# Antibody variants against a helix and strand of a PDZ domain

A tyrosine stood out from a helix of the target, a PDZ domain-containing protein from Rotaria socialis, with the starting antibody's CDR-H2 gathered around it. CDR-L1 lay between that helix and a neighbouring strand.

Target sequence: MESPRQTEGIFQYQHQSNTNERISQKWIQILGNNYEIYISDIYKPDNDTLGLALEGTIDTENGKETDTHHYIRTILPDGVIGKEGTLKPGDELLEINTQVLYGKNHMYVIEILKLFKHEIKLVCARRKIK

Starting Fv: VH: QVQLVQSGAEVKKPGSSVKVSCKASGGSFKNDSSSWVRQAPGQGLEYLGWILLEYGLIKYNEKFKGRVTITADKSTSTAYMELSSLRSEDTAVYYCAREYEKEASDDEDDYWGQGTMVTVSS VL: DVVMTQSPLSLPVTLGQPASISCRSSQSLLSDILLTELYWFQQRPGQSPRRLIYKGSNRDSGVPDRFSGSGSGTDFTLKISRVEAEDVGVYYCMQDVETPLTFGQGTKLEIK

This is the structural model for those sequences.
Amino acid sequence: MESPRQTEGIFQYQHQSNTNERISQKWIQILGNNYEIYISDIYKPDNDTLGLALEGTIDTENGKETDTHHYIRTILPDGVIGKEGTLKPGDELLEINTQVLYGKNHMYVIEILKLFKHEIKLVCARRKIK
Amino acid sequence: QVQLVQSGAEVKKPGSSVKVSCKASGGSFKNDSSSWVRQAPGQGLEYLGWILLEYGLIKYNEKFKGRVTITADKSTSTAYMELSSLRSEDTAVYYCAREYEKEASDDEDDYWGQGTMVTVSS
Amino acid sequence: DVVMTQSPLSLPVTLGQPASISCRSSQSLLSDILLTELYWFQQRPGQSPRRLIYKGSNRDSGVPDRFSGSGSGTDFTLKISRVEAEDVGVYYCMQDVETPLTFGQGTKLEIK
């Protein structure tokens, strides 16, 4: 049975908060305590843009490719992500809408980002300042 | 020096299926995708679908409503496209194409197979 | 689906002269991650297609610098600064901003 919208709104708020905390604790466990997790949860209308440029990097060790990363290089102030304000250049992209992007190759990340049109939750990591 | 070799031409009856193979050599799985495009005689290009071989991520053109199945065998670097419930309008040359990431050090080109003619006639 | 419209559909050109092909899309080809998802392909007679330009203006490896891509939003142009005999063929634009990928109708370039 579906709850009324107002009652469902209260449950959705608390459910979202618990879900975001679980997401954050998961990534802190994976990445370590030198990182903070930021979640941007937005609605993107038709013909709007997220407005963020990514930079994909590939680490090398002894000439062998090891880890892939996708960092936010640019955020357009008037794009949906820029208006929402949570994410910053330098943040590493970890998830979109429960799809894990961390460690995936560049083509995968680009194609997964195209799948989601309106309700978008981006999960990113930011190194703590010391 | 990526090379893409497709299976040979086929003549099929309406209602049957065709499976076209596309074998690659010299590529890297981490940066490999395989796209499928067809060209009816005297016509332009039409997209069928795409697979990212490393992860098995697949996207289809909904126009074909489940008649297209794209698979891959990573151990042989071979991608497959199967088109079922064939109609006369499916007569075309079928191409596989492969892309590398723009930052890869090999070539920055896409690569195309030679094409596979599929003729559907009664 | 995103509609890609090419102009002209037939392009006779004198050797050594420039050529220009227009491609217009029914929606912006700037992706959510600020990539221009516009591509140009060449298909010489009897051959498989070959990509010339990716992400709006970047030439593929081995593509002569007489080919250039430009444009943004919904309007894009492929230019050939000096047409050579081997440039005969059909040219297609393609978008990858939204599934399914769609091609323009093609522009047949011929030598007068």

Numbering runs sequentially along each chain; antibody residues carry VH or VL, and unprefixed residues belong to the target. All structures and binding changes were computed from modelled interfaces, not measured.

## 1. VH K30N + Y55L

VH K30 only grazed N105, whereas VH Y55 rested against K104, N105 and that helix tyrosine, Y108, and hydrogen-bonded to the N105 backbone. Predicted binding was greatly reduced, so the starting design remained the template. The pose shifted, placing VH L55 against F11, Y108 and E111 and breaking the salt bridge from VL E37 to K114. Losing the ring may have unseated CDR-H2, although neither edit was tested alone.

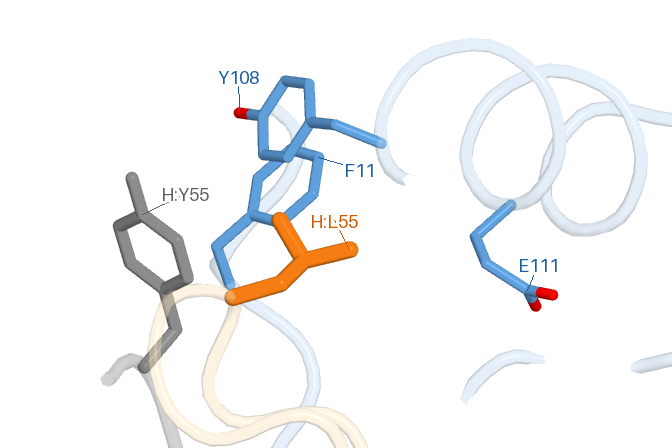
VH Y55L near target F11, Y108 and E111, with the old binder laid onto the new pose (old side chain gray, new orange, target residues blue). Throughout, dashed lines are the polar contacts of just the one model drawn; the text counts only contacts that most of the models share.

## 2. VH E101H + VL L34I

VH E101 touched H106, and VL L34 lay across G51, L52, A53 and L76. This candidate reduced predicted binding and was dropped. VH H101 met M107 instead, VL I34 kept the same partners, and CDR-H3 gained contacts with G56, T57 and I58. Those contacts did not explain the loss.

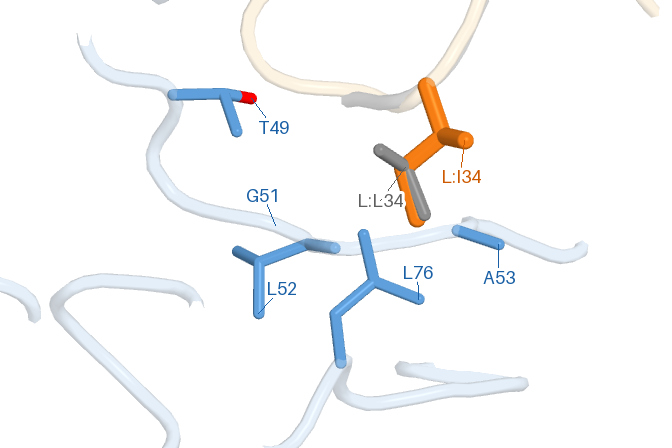
VL L34I beside target G51, L52, A53 and L76.

## 3. VL I33T

The isoleucine sat among L54, I110 and L113. With threonine, predicted binding improved, and the candidate became the template. VL T33 kept L54 and I110 but released L113. A small, partly polar side chain apparently suited this spot despite its hydrophobic neighbours.

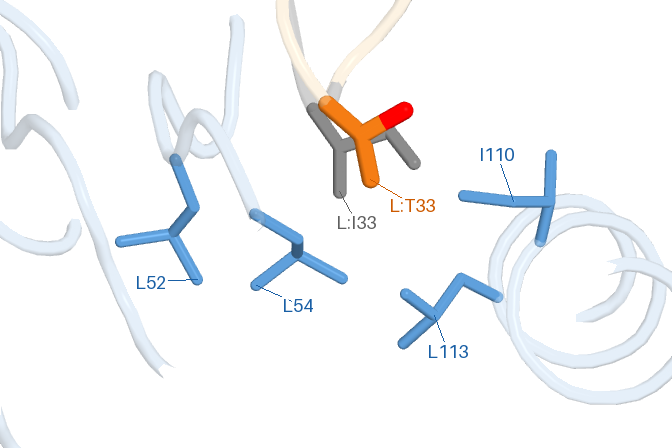
VL I33T among target L52, L54, I110 and L113.

## 4. VL E98D + T99N

VL E98 formed a salt bridge with K117, while VL T99 had no steady partner on the target. The pair improved predicted binding, and both edits were carried forward. VL D98 retained the bridge, and VL N99 remained out of contact. The shorter acid may have held the bridge with less flexibility, but the gain could have come from either edit.

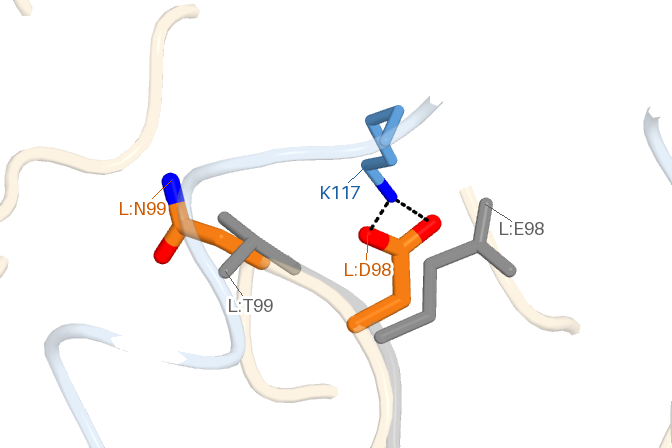
VL E98D + T99N with target K117.

## 5. VL D32W

The aspartate paired with K44, touched L50, and hydrogen-bonded to T49 and the L50 backbone; its own backbone bonded to G51 and L52. Tryptophan sharply reduced predicted binding. Those polar links vanished as the indole settled among L50, I96, L113 and I120, and VL T33 lost I110. Its bulk probably pulled the loop off the strand. The template stood.

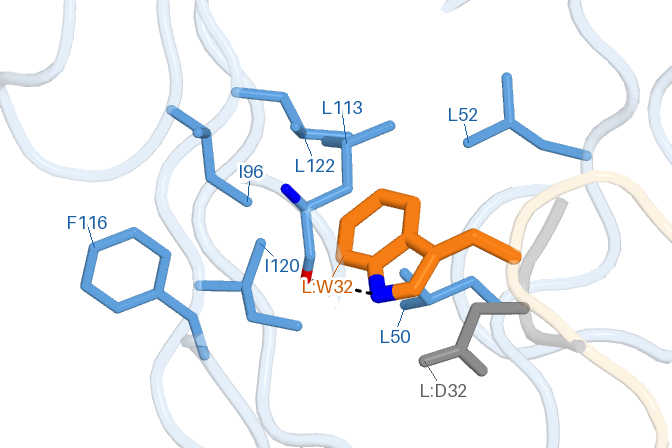
VL D32W among target L50, I96, L113 and I120.

## 6. VL D32V

Valine replaced the same aspartate, the partner of K44 and of T49 through L52. Predicted binding was essentially unchanged, and the edit was not kept. VL V32 touched L50, L113 and K114 and used its backbone to bond to T49 and L50, while CDR-H3 added contacts with H106 and M107. These gains may have offset the missing salt bridge.

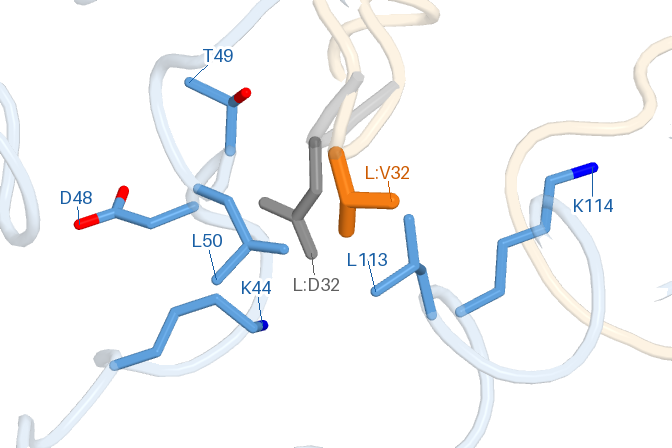
VL D32V near target K44, T49, L50, L113 and K114.

## 7. VL T33V

The template's threonine contacted L54 and I110. Predicted binding was reduced with valine, so threonine stayed. VL V33 reached only L54, and VL D32 lost its hydrogen bond to T49. Because the two side chains are similar in size, the hydroxyl probably mattered, perhaps by positioning the loop, since it showed no hydrogen bond to the target.

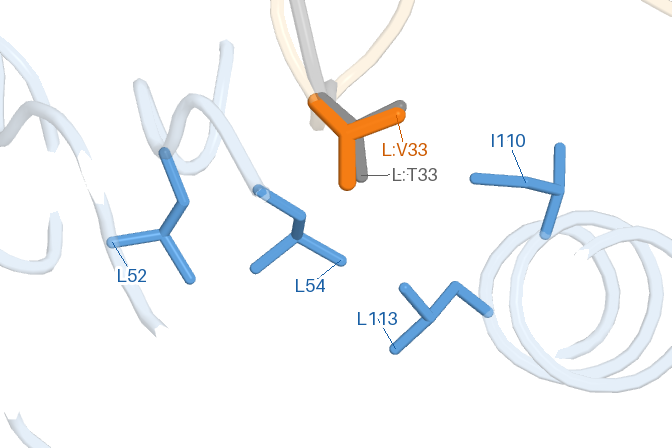
VL T33V with target L52, L54, I110 and L113.

## 8. VL T33F

Phenylalanine took the place of the threonine lying against L54 and I110. The result was a large reduction in predicted binding, and the template was retained. VL F33 left both partners for L50 and L113, suggesting that the ring could not fit where threonine had.

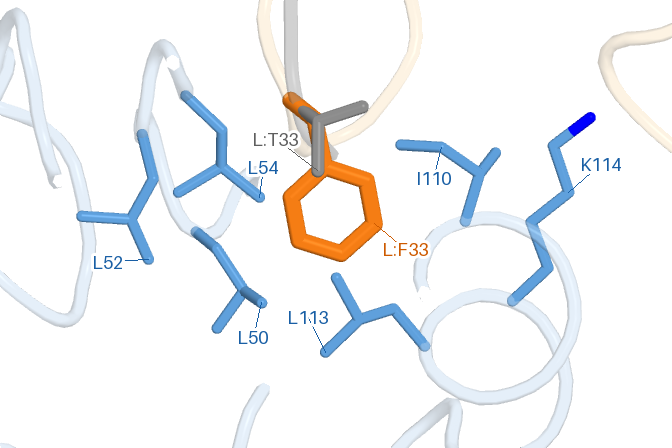
VL T33F near target L50, L54, I110 and L113.

## 9. VH S105T + D106N

Both original CDR-H3 residues only brushed H106. The edits left predicted binding about unchanged and were not adopted. Neither replacement held a lasting target contact, so there was probably little to lose.

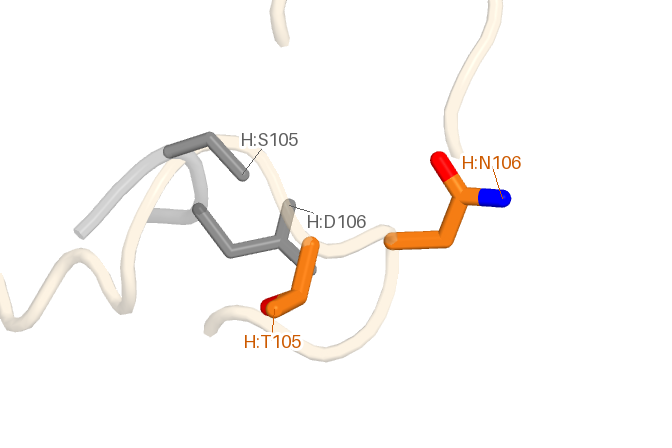
VH S105T + D106N, with the old binder laid onto the new pose and no target residue close enough to draw.

## 10. VH Y55F + E101H

VH Y55 lay against K104, N105 and Y108, and VH E101 against H106 and M107; they hydrogen-bonded to the backbones of N105 and M107, respectively. Predicted binding came out effectively unchanged, leaving the template in place. Both hydrogen bonds disappeared, but VH F55 preserved the packing and VH H101 still touched M107. The ring at VH 55 therefore seemed more important than its hydroxyl. The result also cast suspicion on VL L34I in candidate 2, though the backgrounds differed.

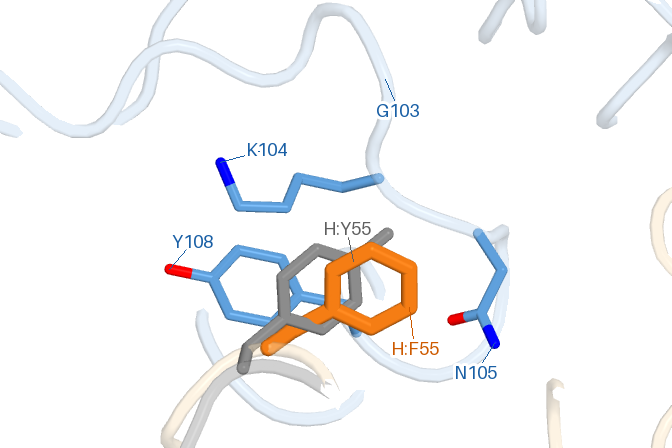
VH Y55F beside target K104, N105 and Y108.

## 11. VL D32H

This edit removed the aspartate that bridged to K44 and bonded along T49 through L52. With histidine, predicted binding was roughly unchanged, and aspartate was kept. VL H32 lost the bridge but preserved the backbone pairing with G51 and L52, touched L50 and L113, and bonded to the L50 and F116 backbones. As with valine, holding the stretch around L50 seemed to matter more than charge.

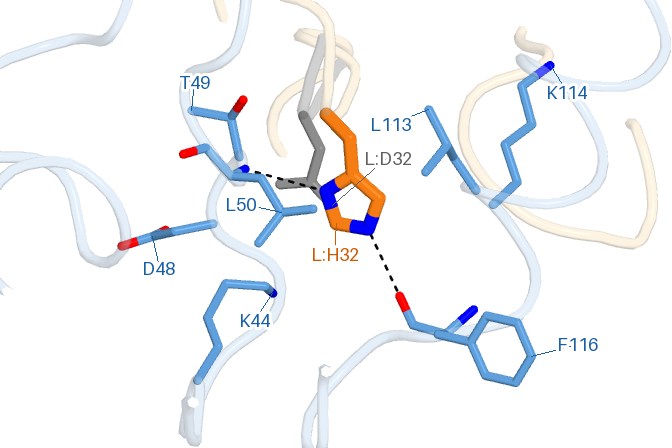
VL D32H near target K44, T49, L50, L113 and F116.

## 12. VH N31Y

This CDR-H1 asparagine touched N105 and hydrogen-bonded to it. Tyrosine improved predicted binding and entered the template. VH Y31 leaned on N105 without the hydrogen bond, while VH E101 gained N105, VH D106 bonded to H106, and VH E108 reached M107. The broader side chain may have helped seat VH at the start of the helix, though the last two contacts had also appeared in candidate 6 without benefit.

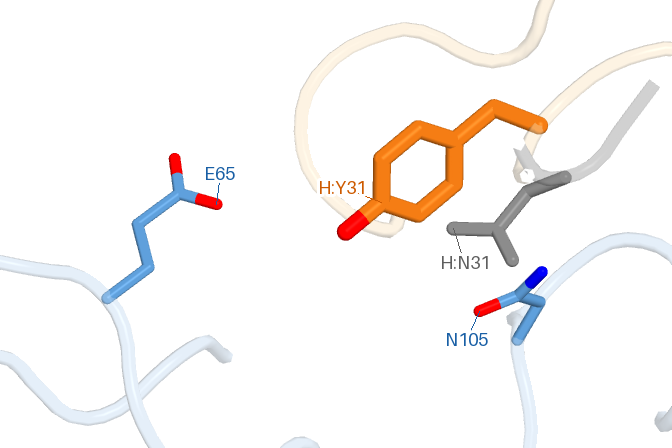
VH N31Y with target E65 and N105.

## 13. VH F29S

The phenylalanine made no persistent contact with the target. Predicted binding stayed more or less unchanged, as did the template. Serine made no contact either, consistent with a position outside the interface.

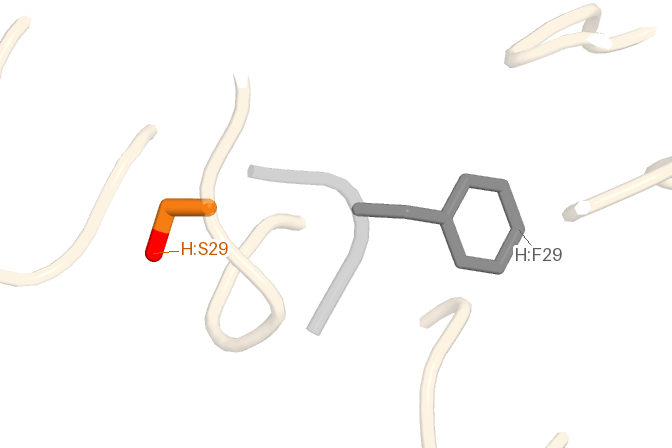
VH F29S, with the old binder laid onto the new pose and no target residue near enough to show.

## 14. VH Y55Q + VL T33Y

VH Y55 covered K104, N105 and Y108, and VL T33 met L54 and I110. Together the edits reduced predicted binding and were discarded. VH Q55 kept only Y108, and VL Y33 lay against I110 and K114. Nearby, VL L35 lost I110 and VL E37 lost its bridge to K114. Removing one ring, crowding CDR-L1 with another, or both could have been responsible.

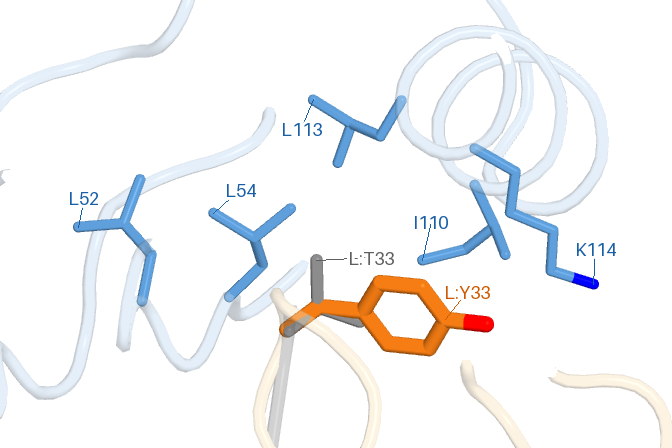
VL T33Y near target L54, I110, L113 and K114.

## 15. VH Y55L + VL L34Q

The VH tyrosine contacted K104, N105 and Y108, while the VL leucine covered G51, L52, A53 and L76. Predicted binding was severely reduced, and neither edit was kept. No reliable pose emerged, so new contacts could not be assigned. Packing may have weakened on the helix and strand at once.

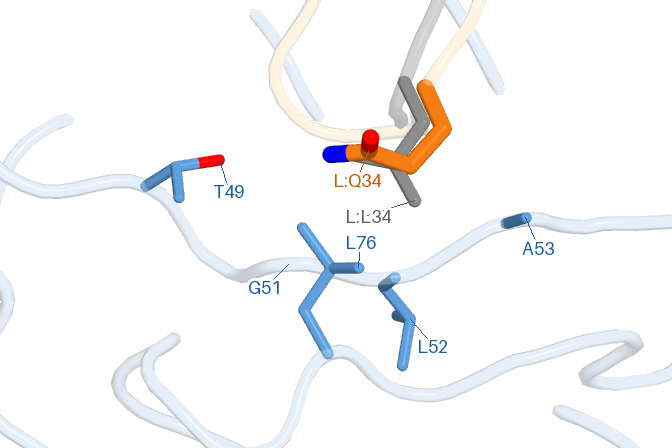
VL L34Q with target G51, L52, A53 and L76.

## 16. VH E101L

The glutamate lay along N105, H106 and M107, hydrogen-bonding to the backbones of the latter two. Leucine reduced predicted binding and was not retained. VH L101 touched only M107, which VH L52 and VH E108 no longer reached. A carboxylate suits the free backbone amides at a helix's start, but histidine's tolerance in candidate 10 suggested that polarity might suffice.

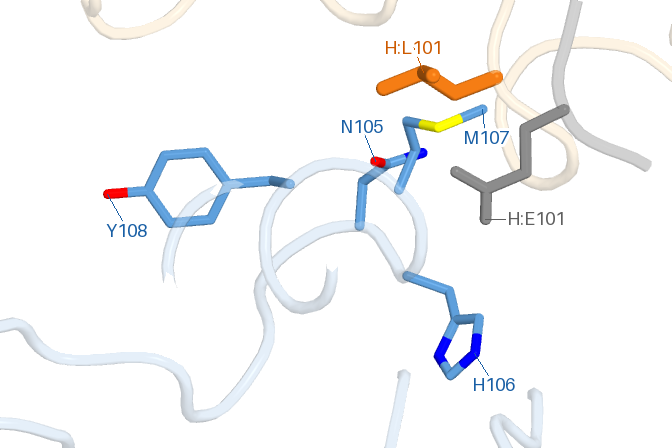
VH E101L beside target N105, H106, M107 and Y108.

## The best design and what the target favored

Candidate 12 ranked best overall, carrying VH N31Y and VL I33T + E98D + T99N. Its predicted binding was greatly improved over the start, and its interface was modelled with confidence.

Final Fv: VH: QVQLVQSGAEVKKPGSSVKVSCKASGGSFKYDSSSWVRQAPGQGLEYLGWILLEYGLIKYNEKFKGRVTITADKSTSTAYMELSSLRSEDTAVYYCAREYEKEASDDEDDYWGQGTMVTVSS VL: DVVMTQSPLSLPVTLGQPASISCRSSQSLLSDTLLTELYWFQQRPGQSPRRLIYKGSNRDSGVPDRFSGSGSGTDFTLKISRVEAEDVGVYYCMQDVDNPLTFGQGTKLEIK

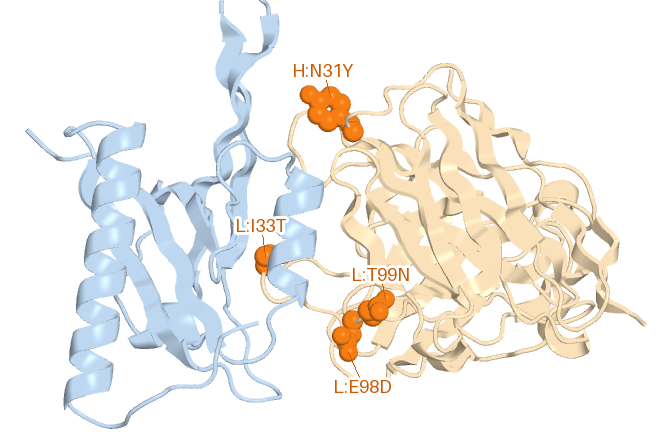
The whole final complex, with the target pale blue, the binder pale orange and side chains that differ from the start as orange spheres.

Around N105 and Y108, the predictions favored tyrosine at VH 31, an aromatic ring at VH 55, and a polar residue such as glutamate at VH 101. Between helix and strand, they favored small, polar threonine at VL 33 and probably leucine at VL 34, which was only edited in pairs. VL 32 accepted aspartate, valine or histidine, each of which kept hydrogen bonds to T49 and L50.

Salt bridges ran from VH K59 to E111, from VL E37 and VL D96 to K114, and from VL D98 to K117, while VH L52 and VH L57 flanked Y108; none of these was tested individually. The predictions argued against tryptophan at VL 32, purely hydrophobic or bulky side chains at VL 33, leucine at VH 101 and, from paired edits only, removing the ring at VH 55.